Refining a minibinder against an aminopyrimidine aminohydrolase

The starting design is a 64-residue minibinder, an N-terminal loop followed by two helices, and all three parts lie against its target, an aminopyrimidine aminohydrolase from a Chloroflexota bacterium.

Target sequence: MGLSNRLRKQSDGIWRKILAHPFVRGLGDGSLTLDRFTFYLRQDYLFLIEYARVLAVAAAKAPDLGGMARFGQLMHATLTEEMELHRRHCAGFGLTASDLEQTRMARATSAYSQFLLATAYGGGVREIAAALLPCQWGYAEIGLHLAATGDTSEANPYAQWIGAYSAPEFQELADWLKGYLDDHTRRISLDERRRLEHLYRAGSRHEYLFWDMAYRKESWPV

Starting design: FPLFFAKSKKERLEAYAYIFQRMLIHLKKLIEEAKEAGNKEDYEKYEKYFKGYEKQLEEVEKEL

This is the structural model for those sequences.
Amino acid sequence: MGLSNRLRKQSDGIWRKILAHPFVRGLGDGSLTLDRFTFYLRQDYLFLIEYARVLAVAAAKAPDLGGMARFGQLMHATLTEEMELHRRHCAGFGLTASDLEQTRMARATSAYSQFLLATAYGGGVREIAAALLPCQWGYAEIGLHLAATGDTSEANPYAQWIGAYSAPEFQELADWLKGYLDDHTRRISLDERRRLEHLYRAGSRHEYLFWDMAYRKESWPV
Amino acid sequence: FPLFFAKSKKERLEAYAYIFQRMLIHLKKLIEEAKEAGNKEDYEKYEKYFKGYEKQLEEVEKEL
């Protein structure tokens, strides 16, 4: 049994809450208001910049050419393709690329970005993979869940969001990262295993808080 | 996007156009609902979004 499946089982309570969250349910049934979706896109754009930096560090720290290539590939796709769609959506709402870049990070966005960056600089590729997995695999799980339980028809304005993350291509990226973690953790110390368990759980908590922040359109109290 | 990663530029642009067409349909519904409710603030907001997404769809179609 691979470590990735153990990590997911240990955090099942958090993931049930994510799947039940009104933001995620609203993507599924089309009821999510456009102001919440716009808030999410602005925050996700800022997060993806830092996510790309973490992928660059993962590529630099990968001990194998396959890992180096795939993390680099993900970094490039994030910076070019994923962020392009975000920019076009935001332009539809009347926001320029400059407006996106000047968006103030919400507390949850800042905390998640700093958690990933600290893990990337302070740890090895195993730690980075464990910390990234809640995002990469979590979106794949949400995509499949909403494809099975939500409205994938043309009536749902978010049907393409569901399609993107349930698609075989995105599922393959999640499966790759799970396999990468499993292959690099076949023989690790108890202390290393406990550290990876902590990182995956913390990443899962940050995923929940990100959805919750976007739903509440969280602002700084000070 | 991972979905678009394995696709040609043309296929990605076709996907963008589909997304924007769906959003325009949704916005048309929201505009009608705001009009029926007498909600001037929502009506003006959704009309602005509709024009913005029309422009984005036109830009994507020019790139195709």

In the binder's loop, Phe1 and Phe4 rest on target Leu85. Along the first helix, Arg12 pairs with target Glu81, Tyr16 covers target Glu84, Leu85 and Arg88, and Arg22 pairs with target Glu154. The second helix sets Tyr53 against target His89 and Glu63 against target Arg88.

All structures and outcomes here are computed, and none is confirmed by experiment. Each round makes a few swaps in the binder and compares the variant with the parent, the best design so far.

What happens with F4M in the loop and A15V in the first helix?

Result: The pair is predicted to be neutral, and the parent stays. Met4 gives up the ring's contact with target Leu85, while Val15 finds target Gln160, so a small loss and a small gain may cancel.

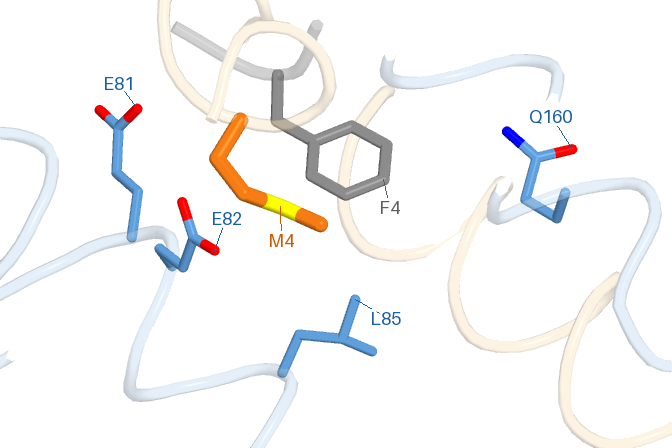
F4M near target Glu81 and Leu85, with the old side chain gray, the new one orange and target residues blue. Each close-up shows one of several predicted models, with close polar atoms joined by dashes; a bond that most other predictions lack is treated as absent in the text.

How about F1M in the loop with Y16D in the first helix?

Result: The modelled interaction gets far weaker. The binder can no longer be placed reliably, so there are no new contacts to read. Both rings lie on target Leu85 in the parent, and losing that cover is a plausible cause.

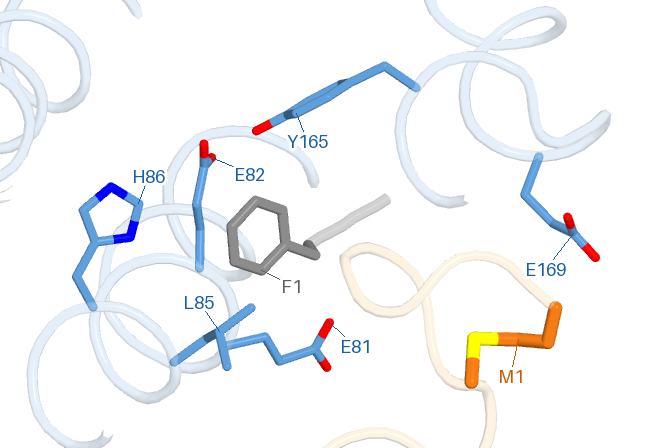
F1M near target Glu82 and Leu85, with the variant laid onto the parent's pose.

What if F1K comes with Y53F in the second helix?

Result: This variant is predicted to bind better and becomes the parent. Residue 1 leaves target Leu85 for another site, where lysine forms a salt bridge with target Asp44, lies against Cys135, Tyr139, Tyr165 and Phe170, and hydrogen-bonds through its backbone to Glu82. A long carbon chain with a positive tip suits aromatic walls beside an acid. Binder Phe53 keeps its packing but loses the hydrogen bonds to target His89. The contacts point to the lysine, though neither swap is tested alone.

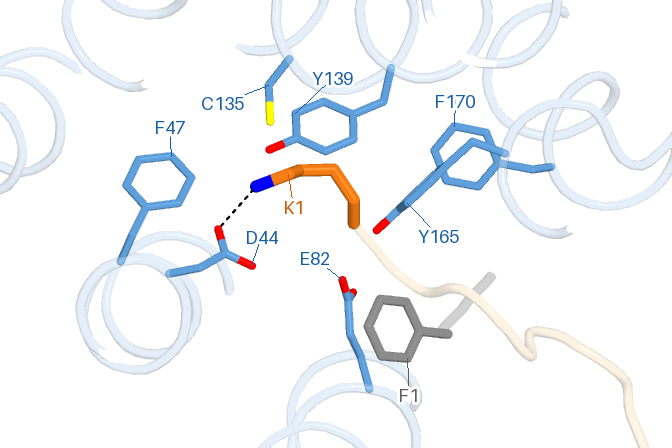
F1K among target Asp44, Glu82 and Tyr139, with the old binder laid onto the new pose.

What do K1I, Y18H and L30F do together?

Result: Predicted binding is about the same, and the parent is kept. Ile1 lacks the bridge to target Asp44 but still meets Cys135, Tyr139 and Phe170, suggesting that filling this site has value even without a charged side chain. His18 only grazes target Gln160, and Phe30 stays on target Leu34.

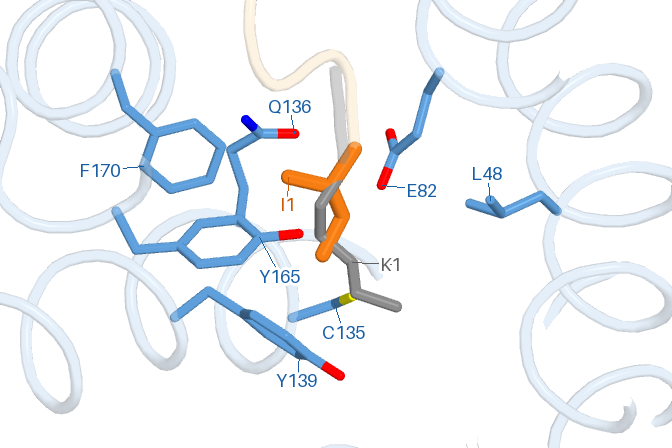
K1I beside target Cys135, Tyr139 and Phe170.

How does the binder take one swap in each helix, I19L and Q56H?

Result: It is predicted to bind far worse. Leu19 keeps target Gln160 but loses Leu85, while His56 still touches target Ala91. Farther off, the backbone bond from Lys1 to target Glu82 disappears. The local changes look too modest to explain so large a drop.

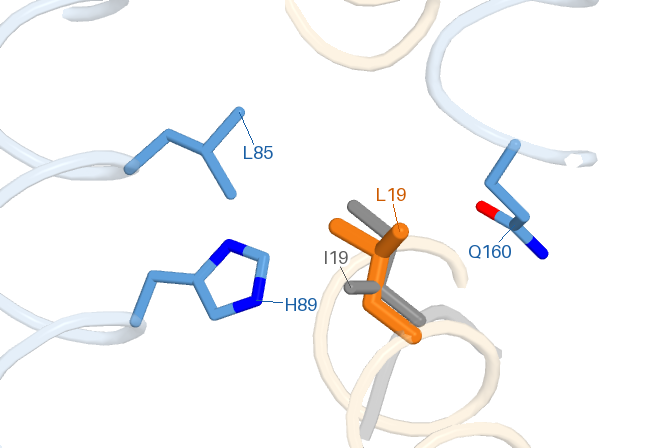
I19L near target Leu85, His89 and Gln160.

What follows from P2G and L3V, side by side in the loop?

Result: The modelled interaction gets stronger, and both swaps carry forward. Gly2 trades proline's packing on target Leu74 and Ala77 for a backbone hydrogen bond to Glu82; unlike proline, glycine has an amide hydrogen to donate. Val3 keeps target Tyr165 and adds Glu82 and Ala164. Lys1 leaves target Tyr165 but gains a salt bridge to Glu82 and a backbone bond to Gln136. A slimmer, more flexible loop may settle in more closely.

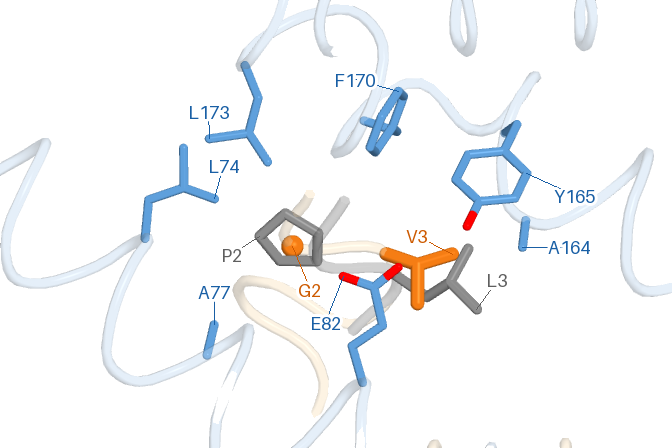
P2G and L3V near target Glu82, Ala164 and Tyr165.

Where do K1A, M23L and E63M leave the design?

Result: The trio is predicted to be strongly deleterious. Ala1 loses the salt bridges to target Asp44 and Glu82 and most of lysine's packing. Met63 cannot pair with target Arg88, although binder Glu59 steps in, and residue 23 moves from target Leu34 to His89. The lost charge pairs probably contribute.

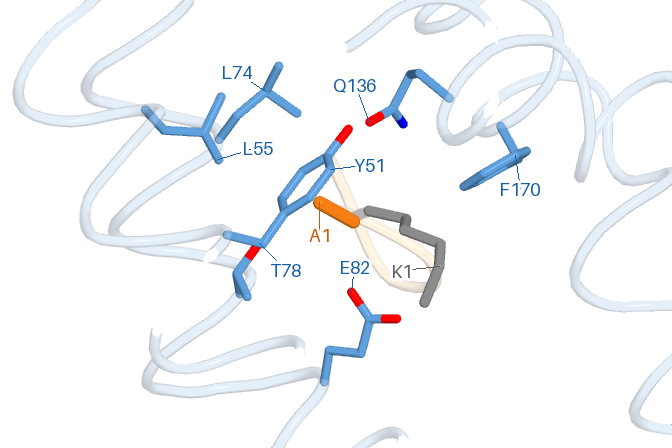
K1A near target Tyr51, Glu82 and Gln136.

What would you expect from V3K with R22N?

Result: Predicted binding is worse. Lys3 finds no lasting partner in place of valine's contacts, the pose shifts, and Lys1 loses its bridges to target Asp44 and Glu82. Asn22 still touches target Glu154, so the disturbance appears to center on the loop.

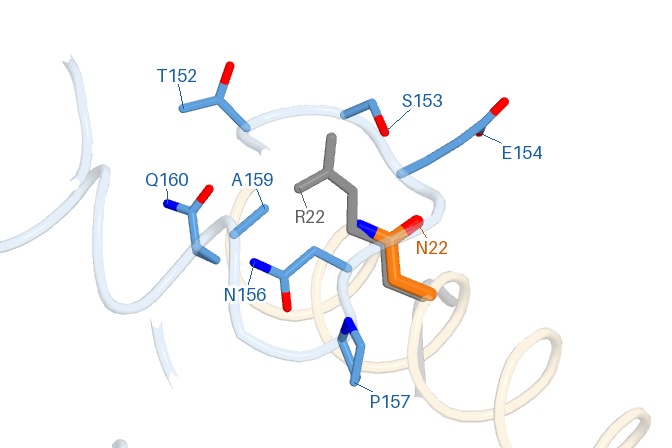
R22N beside target Glu154 and Gln160.

And from G2R with V3L?

Result: The modelled interaction gets much weaker. Arg2 gains a salt bridge to target Glu169 but gives up the backbone bond to Glu82, and Leu3 moves off target Tyr165 toward Gln160. Lys1 also parts from target Asp44 and Cys135. The new charge pair seems poor compensation for unseating the loop.

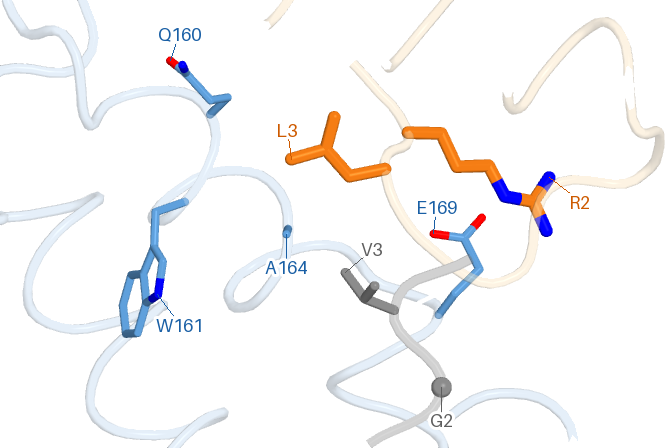
G2R and V3L near target Ala164 and Glu169, with the old binder laid onto the new pose.

How does K1P fare alongside Y16D?

Result: This variant is predicted to bind far worse. Pro1 touches target Phe47, Cys135 and Tyr139 but makes none of lysine's polar bonds. Asp16 pairs with target Arg88 at the cost of tyrosine's broad packing, and the bridges from binder Lys7 and Arg12 to target Glu169 and Glu81 break. Both rounds with Y16D fall steeply, but both also change position 1.

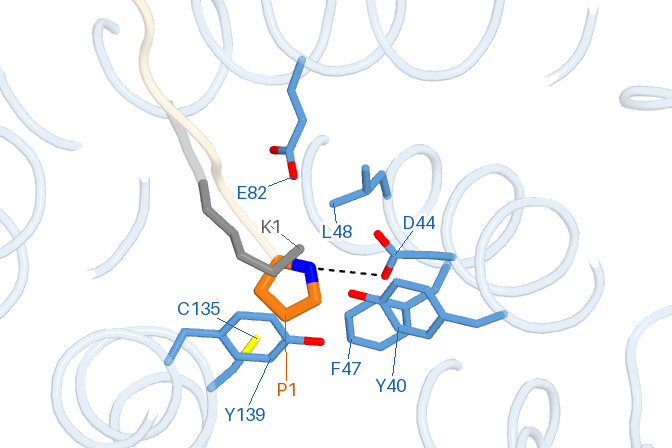
K1P near target Asp44, Phe47 and Tyr139, with the old binder laid onto the new pose.

What comes of F4M together with Y18A and R22Y in the first helix?

Result: The combination is predicted to be beneficial and becomes the parent. Where Arg22 meets only target Glu154, Tyr22 spreads over Ser153, Glu154, Ala159 and Gln160, as a flat ring can. Ala18 still touches target Gln160 and may leave room for that ring one turn away. Binder Met23 and Ile25 gain target Pro157 and Glu154, while Met4 makes only glancing contact. The helix swaps look like the source of the gain, though they are not isolated.

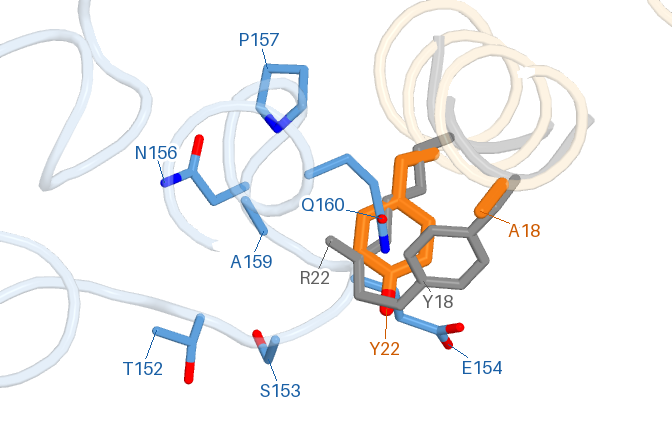
R22Y and Y18A against target Ser153, Glu154, Ala159 and Gln160.

What does K1I do when its partner is K7H?

Result: The modelled interaction gets weaker. Ile1 finds nonpolar contacts, including target Leu48 and Tyr51, but has no bridge to Asp44, and His7 touches target Glu169 without the former salt bridge. Since K1I appears in a neutral round earlier, position 7 or the double loss of charge may be responsible.

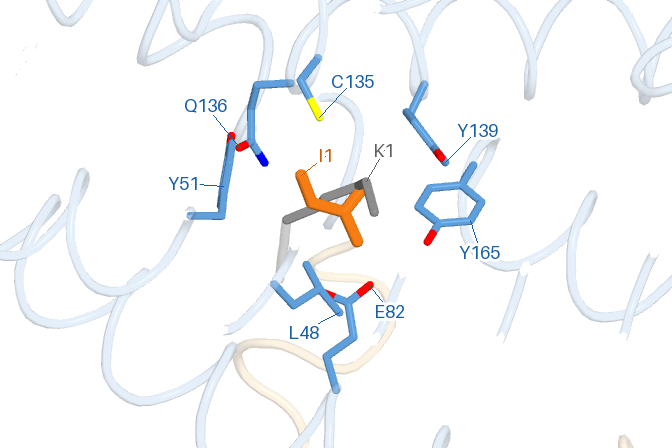
K1I among target Leu48, Tyr51 and Tyr139.

How about K1R with E32D?

Result: These swaps are predicted to be neutral, so the parent stands. Arg1 keeps the bridge to target Asp44 and adds one to Glu82, plus a hydrogen bond to Tyr139. Residue 32 has no stable target contact either way. The site seems to accept either long cation, and the extra bonds bring no evident gain.

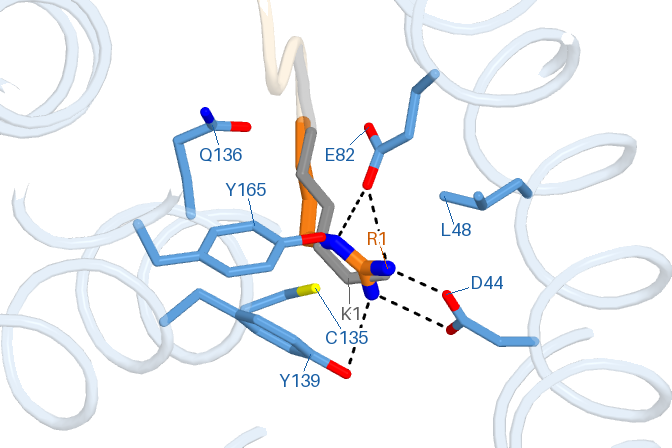
K1R near target Asp44, Glu82 and Tyr139.

What is the effect of V3Y with L13E?

Result: Predicted binding is far worse. Tyr3 keeps target Glu82 but loses Ala164 and Tyr165, and Lys1 loses its backbone bond to that glutamate, perhaps through crowding. Glu13 pairs with target Arg88 while binder Glu63 lets go of it, merely exchanging one bridge for another.

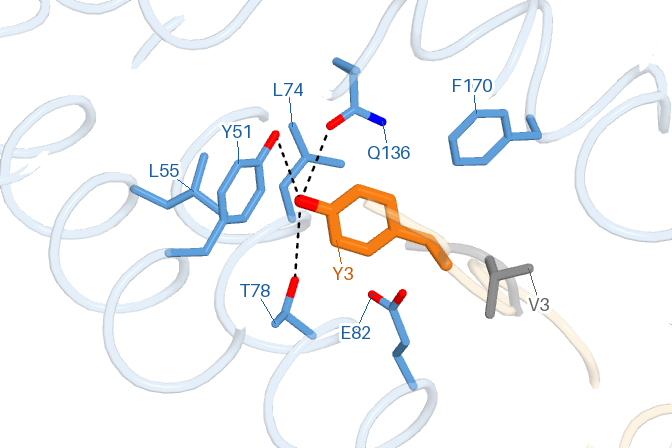
V3Y near target Thr78, Glu82 and Phe170.

What if V3K is paired with I19Q?

Result: The pair is predicted to be deleterious. Lys3 loses target Ala164 but meets Tyr165 and Phe170 and bonds through its backbone to Glu82, while Gln19 adds target Leu85. The contacts do not explain the decline; placing polar groups against nonpolar surface may carry a cost.

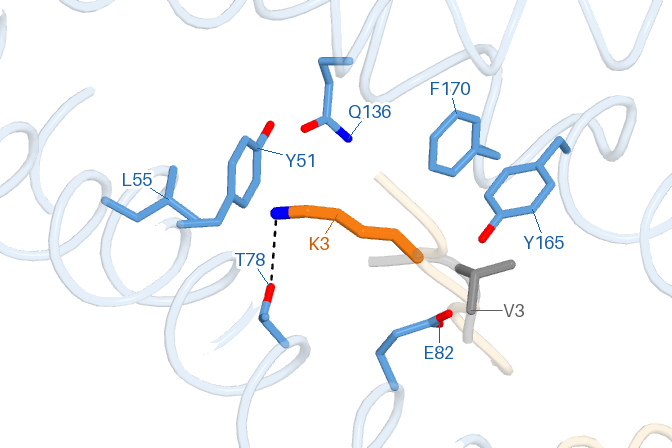
V3K near target Glu82, Tyr165 and Phe170.

How do Y16F and Y22A, both in the first helix, turn out?

Result: The modelled interaction gets weaker. Phe16 preserves the packing on target Glu84, Leu85 and Arg88, whereas Ala22 only brushes the target loop around Glu154. The missing ring at position 22 is the likelier cause.

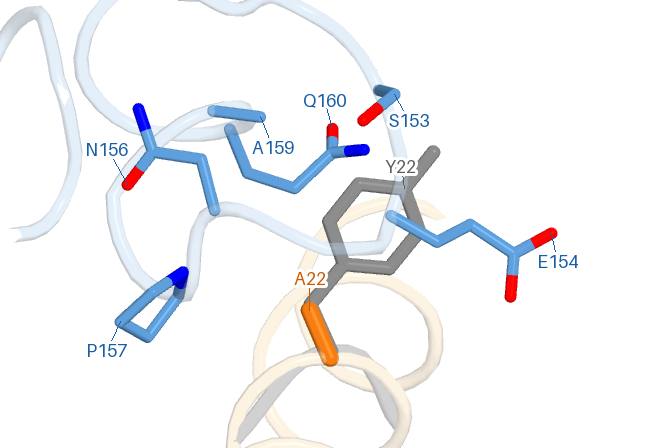
Y22A beside target Glu154, Asn156 and Pro157.

The best design overall carries F1K, P2G, L3V, F4M, Y18A, R22Y and Y53F. It is predicted to bind far better than the start, with a confidently modelled interface.

Final design: KGVMFAKSKKERLEAYAAIFQYMLIHLKKLIEEAKEAGNKEDYEKYEKYFKGFEKQLEEVEKEL

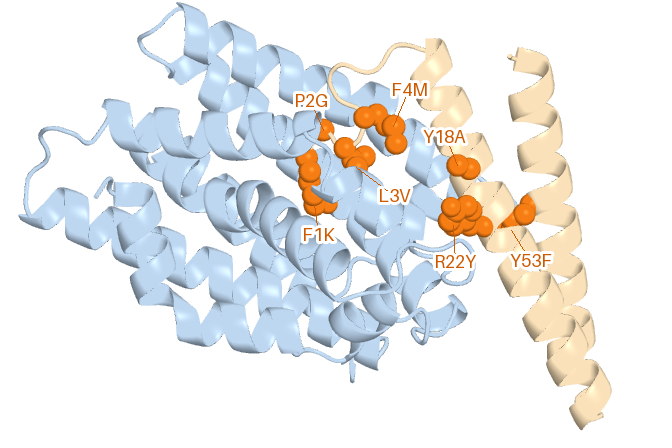
The final complex, with the target pale blue, the binder pale orange and side chains that differ from the start as orange spheres.

What does this target want from a binder? With the caution that every swap comes in company, the predictions favor an N-terminus seated among target Asp44, Glu82, Cys135 and Tyr139. That means lysine or arginine at binder position 1, glycine at 2 and a compact valine at 3. On the first helix they favor aromatic rings at 16, over target Leu85 and Arg88, and at 22, against the target's Glu154 loop, with isoleucine kept at 19. Binder Lys7, Arg12 and Glu63 supply opposite charges for target Glu169, Glu81 and Arg88.

The predictions disfavor variants with alanine or proline at 1, arginine at 2, long or bulky side chains at 3, or no ring at 16 or 22. They also argue against adding a salt bridge at the expense of existing packing or the loop's backbone bonds to target Glu82.